Interviewer: The target is molybdenum cofactor guanylyltransferase from a Myxococcales bacterium, possibly just one domain of it: MWVGIFIGGQSRRMGGFPKGLLEAPDGRRIIERVIDEAERALPAASIRLIGEHPAYGFLGLPQIADDPPGIGPLGGFLAALSAARDSAVQRLVILSCDLPYVGGPLIRRLAEFAPEAPAVAPVDAARGGGEARWQPFFGHYRVEPSLVAASALHASGRRSLQGLFANLEDAVELPLGDEERAQLRDWDSPLDRQS

The starting binder is a nanobody of 124 residues: QVQLVESGGGLVQPGGSLRLSCAASGFPNGLRAMGWFRQDPGKEREFVAALYWADGGTAYADSVKGRFTISRDNAKNTLYLQMNNPKPEDTAVYYCARIGYVGGGLSEDDVLYWGQGTQVTVSS

Predicted structure:
């Protein structure tokens, strides 16, 4: 099994600043906290960064470049799923690098829930009018069926990761309690709006 | 599976010496930081020593400085604790630990994976 931490490209809201490098009050960077909780949950899983950015080089983790480039997060998903397949890895957990509150028990639950499903992720209330529901950056993917679905999405000219889940008809929602949902808050909202 | 296996514990006389070993295996992302903690019954585990795997940098609890030495063998993925001039108050279960990223002081909450522990008894 692999864990892929989605770093993407430079953040446009932060003037290109990599969001995973924001410091938590305990002095660790947000991505360092995510790595620690992933290792606590899944100590035998190999960790990869999904995306390339020189500022993450200090972590010493392999970085997977978008392929194809320039198609948004789908390029990262395609590249990570293809790399996992090429390494004979059957299961991939994808985490956002911007999860300052996530705990290892929730990551482990994601990795173990509905193990025969082609994908597992939470579903949120829609933002901005009810269009996006799945959380693809907190998901557990079986590599082959997810690569097939992501490839079909790309071939049709579509780029939305909500469309990925539409192509995975047997995808399963990870049910979350209120405390677990709070663990998936990102760091962007208050700090980014104040700068 | 990830594994930490301690060995070398036992009975030692005050002023003698003892060396603990910890063989690490199955850690796919490397060993980045490793350490030793110890525990008396009914108490929390306390920090003893840590080593950063890449550059060999070390840290020690004040109670063991100058007496204990942490070291490694990169080829064997093995961590060591050399215990010189042990005192009765060093009697404890000693745990090998795989440590995460550290933002502040080292505590048991910074440990990602524990060994099973090995008993060290310093006779009076």
């Amino acid at each position: 099994m692999w864990v892929g931490i989605f770093i993407g490209g430079q953040s446009r809201r932060m003037g290109g600043f990599p969001k995973g490098l924001l410091e938590a009050p305990d002095g660790r960077r947000i991505i360092e906290r995510v790595i620690d909780e992933a290792e606590r949950a899944l100590p035998a899983a190999s960790i990869r960064l999904i995306g390339e950015h020189p500022a993450y080089g200090f972590l010493g983790l392999p970085q997977i470049a978008d392929d194809p480039p320039g198609i948004g997060p789908l390029g990262g998903f395609l590249a990570a799923l293809s790399a996992a397949r090429d390494s004979a890895v059957q299961r991939l957990v994808i985490l956002s690098c911007d999860l300052p509150y996530v705990g290892g028990p929730l990551i482990r639950r994601l990795a173990e829930f509905a193990p025969e499903a082609p994908a597992v992720a939470p579903v949120d209330a829609a933002r901005g009018g009810g269009e996006a529901r799945w959380q693809p950056f907190f998901g557990h993917y079986r590599v082959e069926p997810s690569l097939v679905a992501a490839s079909a999405l790309h071939a049709s000219g579509r780029r939305s990761l909500q469309g990925l889940f539409a192509n995975l008809e047997d995808a399963v929602e990870l049910p979350l309690g209120d405390e677990e949902r709070a663990q998936l808050r990102d760091w962007d909202s208050p700090l980014d709006r104040q700068s | 599976q990830v594994q930490l296996v301690e060995s070398g514990g036992g009975l030692v006389q005050p002023g003698g010496s003892l060396r603990l070993s910890c063989a690490a295996s199955g850690f796919p992302n490397g060993l980045r930081a490793m350490g030793w903690f110890r525990q008396d019954p009914g108490k929390e585990r306390e920090f003893v020593a840590a080593l950063y795997w890449a550059d060999g940098g070390t840290a020690y609890a004040d109670s063991v400085k100058g007496r204990f030495t942490i070291s490694r063998d990169n080829a064997k993925n093995t961590l060591y604790l050399q215990m010189n001039n042990p005192k009765p108050e060093d009697t404890a279960v000693y745990y090998c630990a795989r440590i995460g990223y550290v933002g502040g002081g080292l505590s048991e909450d910074d440990v990602l994976y524990w060994g099973q522990g090995t008993q060290v008894t310093v006779s009076s």

Where do they meet?

Designer: On a patch built around the target's helical E32, I35, D36, E39 and R40, flanked by its P43 to I47 stretch and by R28 and L59. The nanobody's CDR1 loop lies against that stretch, while CDR3 covers the helical residues. Numbering is sequential along each chain, with no antibody scheme. Nothing here is measured; structures and outcomes alike are computed predictions.

Interviewer: Is G103->R in CDR3 bad news for binding?

Designer: No, good news: predicted binding rises. The glycine only grazes target D26, G27 and R28. Arginine reaches far enough to hydrogen-bond to the D26 backbone and rest against G27, which plausibly anchors the loop. Binder N29 also gains a hydrogen bond to target E39. This becomes the working design.

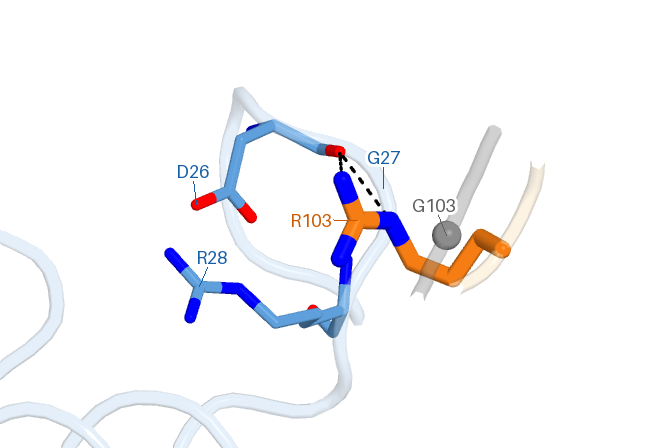
G103->R beside target D26, G27 and R28, with the old residue gray, the new one orange and the target's residues blue. Throughout, dashed lines are the polar contacts of just the one model drawn; the description keeps to bonds found in a majority of the models.

Interviewer: Were the binder to carry N29->R in CDR1, how would it fare?

Designer: Likely far worse than the working design. Besides bonding to target E39, the asparagine hydrogen-bonds to the backbone of A45 and I47 and sits against S46 and I47. With arginine, no reliable complex is predicted. A short amide suits close backbone contact, and a long charged chain probably cannot reproduce that geometry.

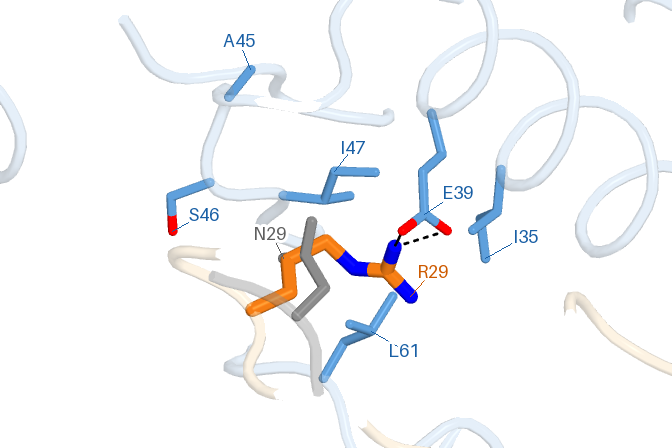
N29->R with target E39, A45, S46 and I47.

Interviewer: Does P28->I, next door, improve binding?

Designer: No, it makes predicted binding much worse. Proline nestles against target A44, A45 and S46, whereas the isoleucine design has no dependable placement. Both are nonpolar, so I infer that proline's compact ring matters, perhaps by holding the loop where binder N29 can make its bonds.

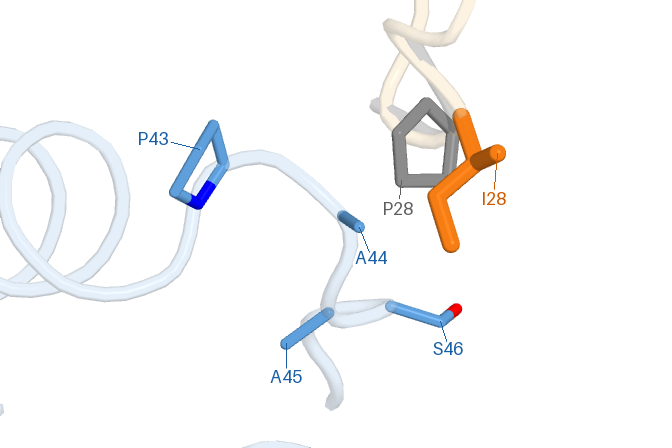
P28->I with target P43, A44, A45 and S46.

Interviewer: Rate Y101->F in CDR3 as positive, negative or null for affinity.

Designer: Positive, the prediction says. Tyrosine lies across target E32, I35, D36 and L59, its backbone hydrogen-bonding to D36. Phenylalanine here leans on target R28 and E32. Those contacts don't explain the gain, though shedding the hydroxyl may make the ring easier to bury. F101 joins R103 in the working design.

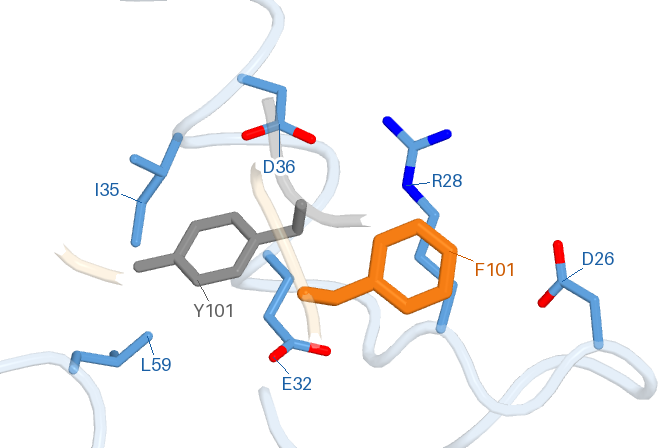
Y101->F among target R28, E32, I35, D36 and L59.

Interviewer: Is G100->L with R103->Y, both in CDR3, an upgrade?

Designer: No, a steep predicted downgrade. G100 only brushes target E32 and D36. Binder R103 now forms a salt bridge with target E23 and bonds to the G27 backbone, despite lying near the target's positive R29. With both replaced, the binder cannot be placed with confidence. Lost charge pairing or added bulk could be responsible; this design cannot separate them.

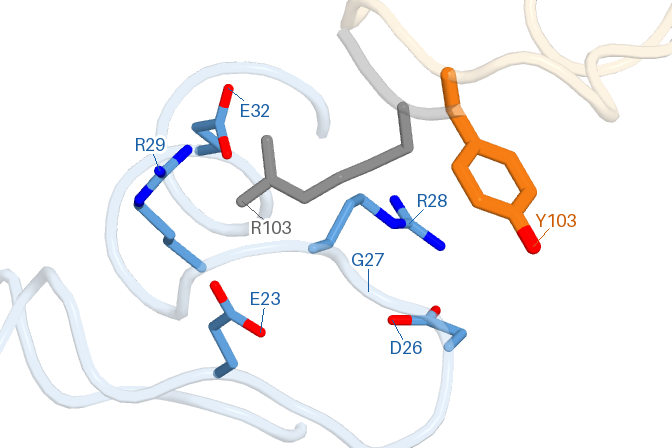
R103->Y with target E23, G27 and R29.

Interviewer: Does D55->A in CDR2, together with G100->F, bring a gain in affinity?

Designer: No, modelled affinity drops sharply. Alanine gives up the aspartate's contact with target F58. Binder Y52 and A54 leave F58 too, and Y52 loses its hydrogen bond to target E32. The new phenylalanine meets target D36 and R40, and binder L112 picks up E39. That packing apparently cannot offset the CDR2 losses, but neither replacement can be blamed alone.

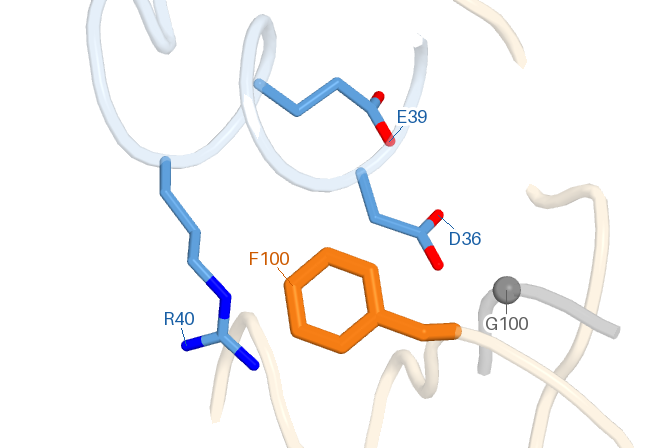
G100->F with target D36, E39 and R40.

Interviewer: Is R32->F in CDR1 plus R98->D in CDR3 bad news?

Designer: Yes, predicted binding suffers badly. Binder R32 touches target I35 and forms salt bridges with D36 and E39, while binder R98 also pairs with E39. The new design yields no trustworthy complex. It removes positive charge and adds negative charge beside an acidic patch, a plausible cause, though each replacement's share is unknown.

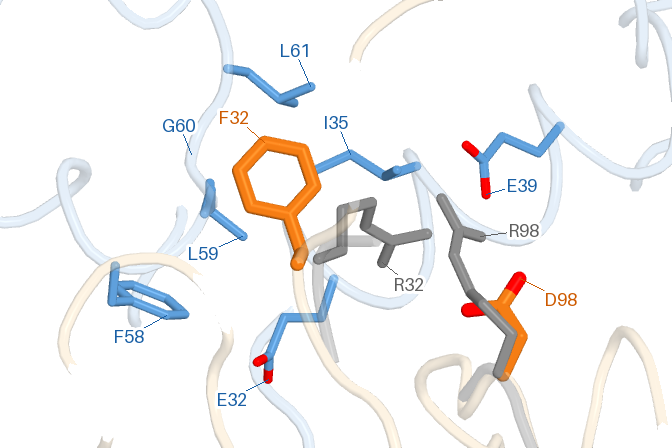
R32->F and R98->D laid onto the earlier pose, with target E32, I35, E39 and L59.

Interviewer: How would the binder fare with R103->Y alone?

Designer: Likely worse than the working design. Tyrosine trades arginine's links to target E23 and G27 for packing against R28 and E32 and a hydrogen bond to E32. Binder V2 and P28 gain contacts, but Y52 lets go of target E32 and F58, and binder R32 leaves I35. Arginine seems better suited to this partly acidic edge. The decline is milder than when G100->L comes too, suggesting that the leucine does harm of its own.

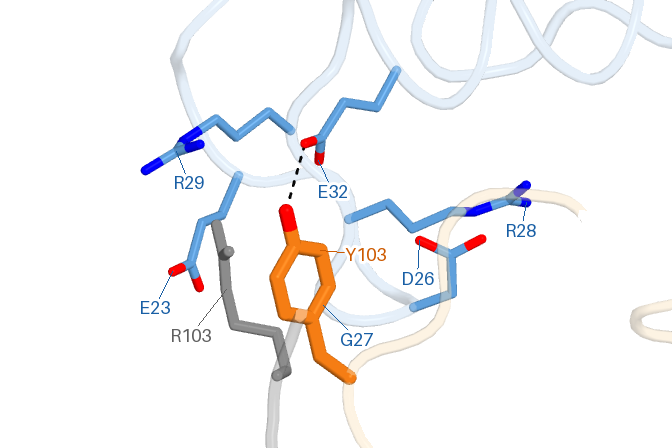
R103->Y with target E23, G27, R28 and E32.

Interviewer: Does Y52->M in CDR2 improve binding?

Designer: No, it's predicted to be roughly neutral. Tyrosine hydrogen-bonds to target E32 and rests on F58; methionine keeps no lasting contact. Binder N29, R32 and A54 lose some packing as well, while V2 settles against target P43 and A44, and P28 against A45. The changes may cancel out. Y52 looks dispensable, but the working design retains it.

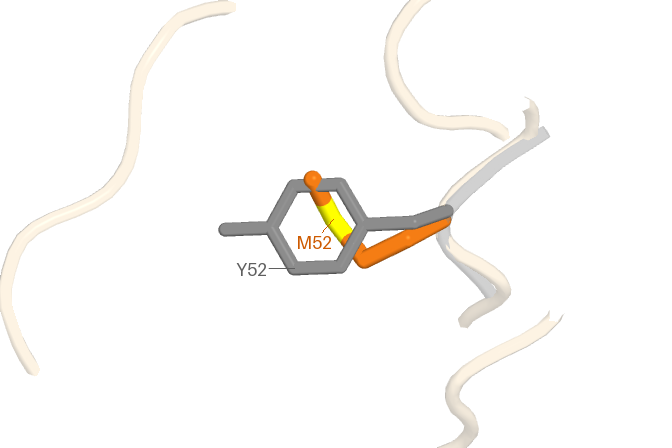
Y52->M with the old binder laid onto the new pose and no target residue close enough to draw.

Interviewer: How do you rate N29->L with R32->W for affinity?

Designer: Strongly negative, as computed. Leucine's side chain cannot make the asparagine's hydrogen bonds to target E39, A45 and I47, and tryptophan cannot make the arginine's salt bridges to D36 and E39. No convincing bound arrangement emerges. This fits a need for asparagine at binder position 29, although the tryptophan may contribute.

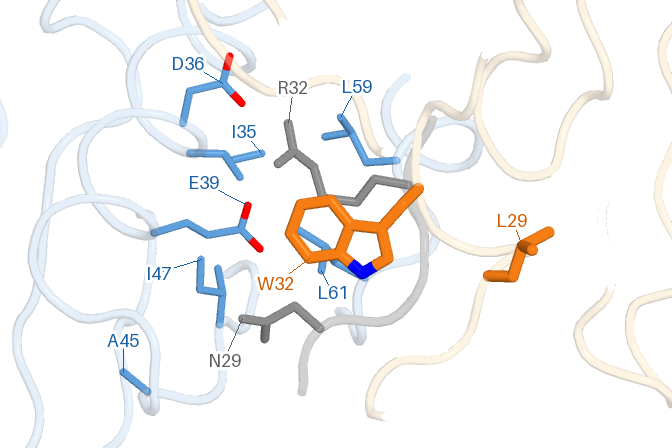
N29->L and R32->W laid onto the earlier pose, with target D36, E39, A45 and I47.

Interviewer: Is A33->N in CDR1 with G57->S in CDR2 an upgrade?

Designer: Yes, a predicted upgrade. Neither position holds a contact with the target before or after, but the binder shifts. Its V2 meets target P43 and A44, and P28 meets A45, while its R32 gives up I35 and the salt bridges to D36 and E39. The benefit may come indirectly through loop shape, and I can't assign it to either replacement. Both enter the working design.

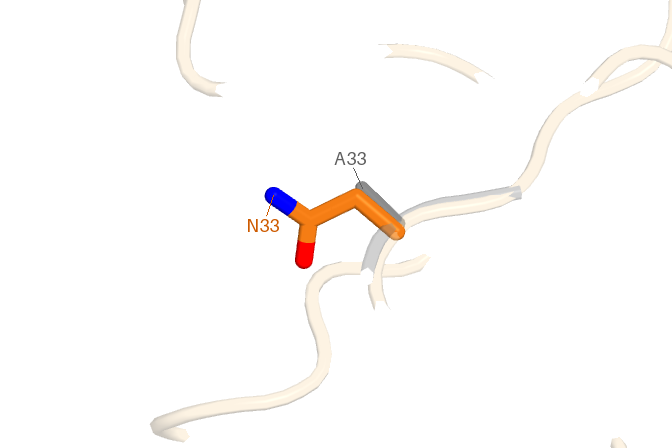
A33->N with the old binder laid onto the new pose and no target residue near enough to show.

Interviewer: Is L112->R in CDR3 a gain-of-affinity replacement?

Designer: No, it greatly reduces expected affinity. Leucine lies against target D36 and R40. Arginine makes a salt bridge with D36, but brings its charge close to the target's R28 and R40. Binder V2 loses target P43 and A44, and the backbone of binder D109 loses its hydrogen bond to R40. Repulsion probably outweighs the new bridge: an acidic partner's neighbours matter too.

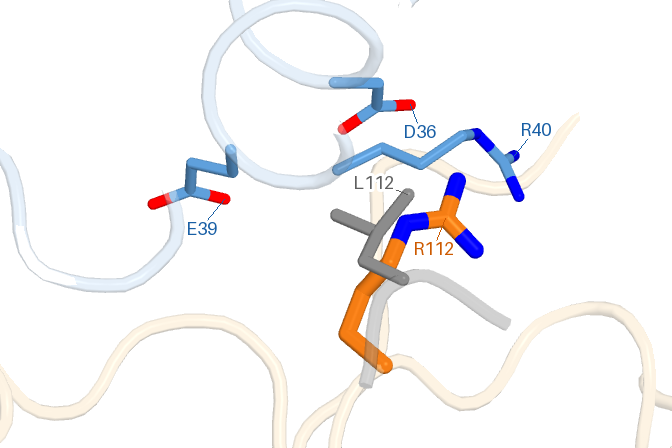
L112->R with target D36, E39 and R40.

Interviewer: Does P28->L in CDR1 with V111->E in CDR3 spell trouble?

Designer: Yes, modelled binding suffers severely. P28 fits against target A44, A45 and S46, and the backbone of binder V111 hydrogen-bonds to target R40. After the replacements, the binder's position is uncertain. Glutamate could in principle pair with R40, so its own effect remains open, but losing proline echoes the isoleucine result.

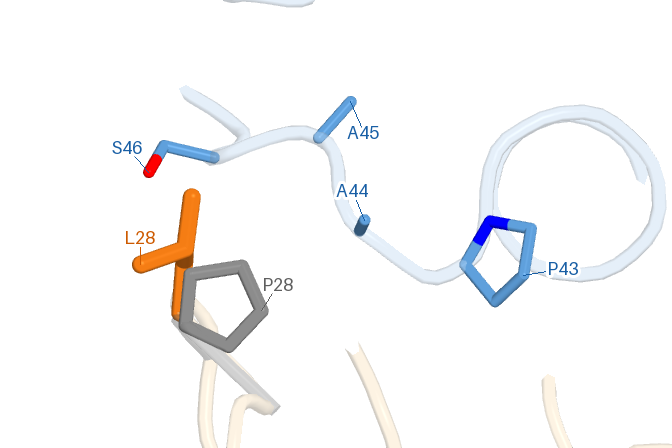
P28->L laid onto the earlier pose, with target P43, A44, A45 and S46.

Interviewer: Were the binder to carry R32->I and L112->R, how would it compare?

Designer: Likely far worse than the working design. Binder R32 now hydrogen-bonds to the backbone of target L59, while isoleucine finds no stable partner. R112 exchanges leucine's packing against target D36 and R40 for proximity to the positive R28 and R40, this time without a salt bridge. Binder V2 and P28 also lose packing. Since L112->R is so damaging alone, this says little about isoleucine.

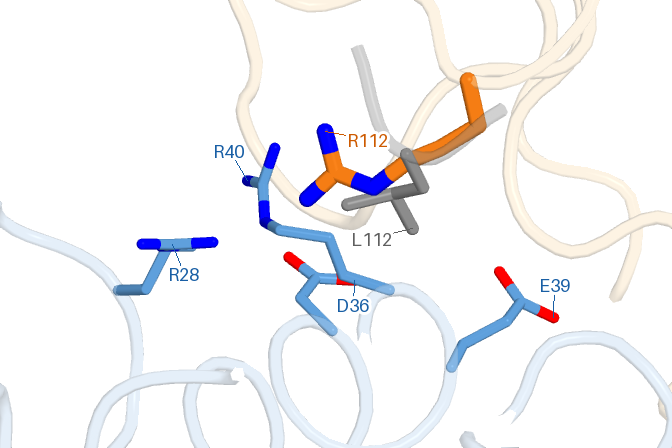
L112->R with target R28, D36, E39 and R40.

Interviewer: Does F101->L improve binding?

Designer: No, predicted binding is much weaker. In the working design, phenylalanine spans target R28, E32, I35, D36 and L59. Leucine preserves the backbone hydrogen bond to D36, but its side chain reaches only E32 and I35. Being hydrophobic is apparently not enough; a broad, flat ring covers more of this surface.

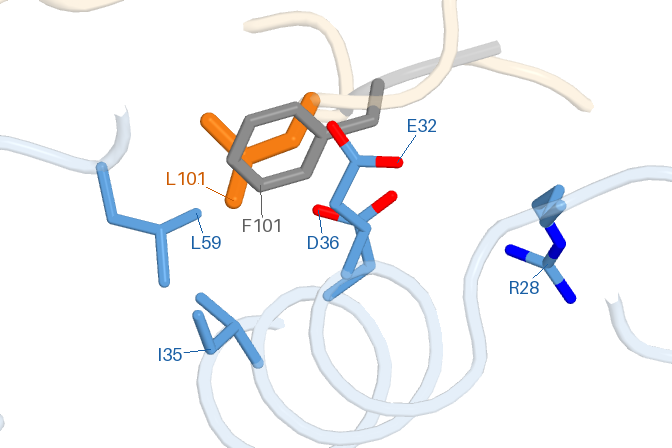
F101->L among target R28, E32, I35, D36 and L59.

Interviewer: Which design comes out best overall?

Designer: The one carrying A33->N, G57->S, Y101->F and G103->R. It is predicted to do far better than the start, with a confidently modelled interface. Its sequence is: QVQLVESGGGLVQPGGSLRLSCAASGFPNGLRNMGWFRQDPGKEREFVAALYWADGSTAYADSVKGRFTISRDNAKNTLYLQMNNPKPEDTAVYYCARIGFVRGGLSEDDVLYWGQGTQVTVSS

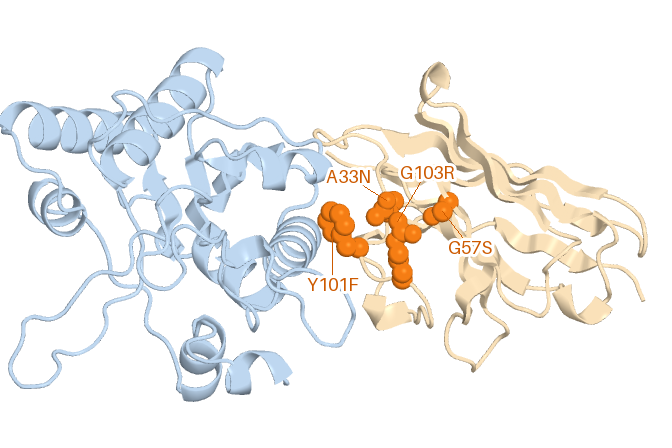
The whole final complex, with the target pale blue, the binder pale orange and the side chains that differ from the start as orange spheres.

Interviewer: So what does this target want from a binder?

Designer: In CDR1, the predictions favor proline at 28 and asparagine at 29, fitted closely to the target's A44 to I47 stretch. In CDR3, they favor an aromatic ring at 101, preferably phenylalanine, arginine at 103, and uncharged leucine at 112 against target D36 and R40. Binder R98, paired with target E39, and the small G100 look worth keeping, though neither is changed alone. N33 and S57 help as a pair, while Y52's contacts and the salt bridges of binder R32 appear expendable.

The predictions argue against larger side chains at 28 and 29, a smaller aliphatic one at 101, and positive charge at 112, close to the target's R28 and R40.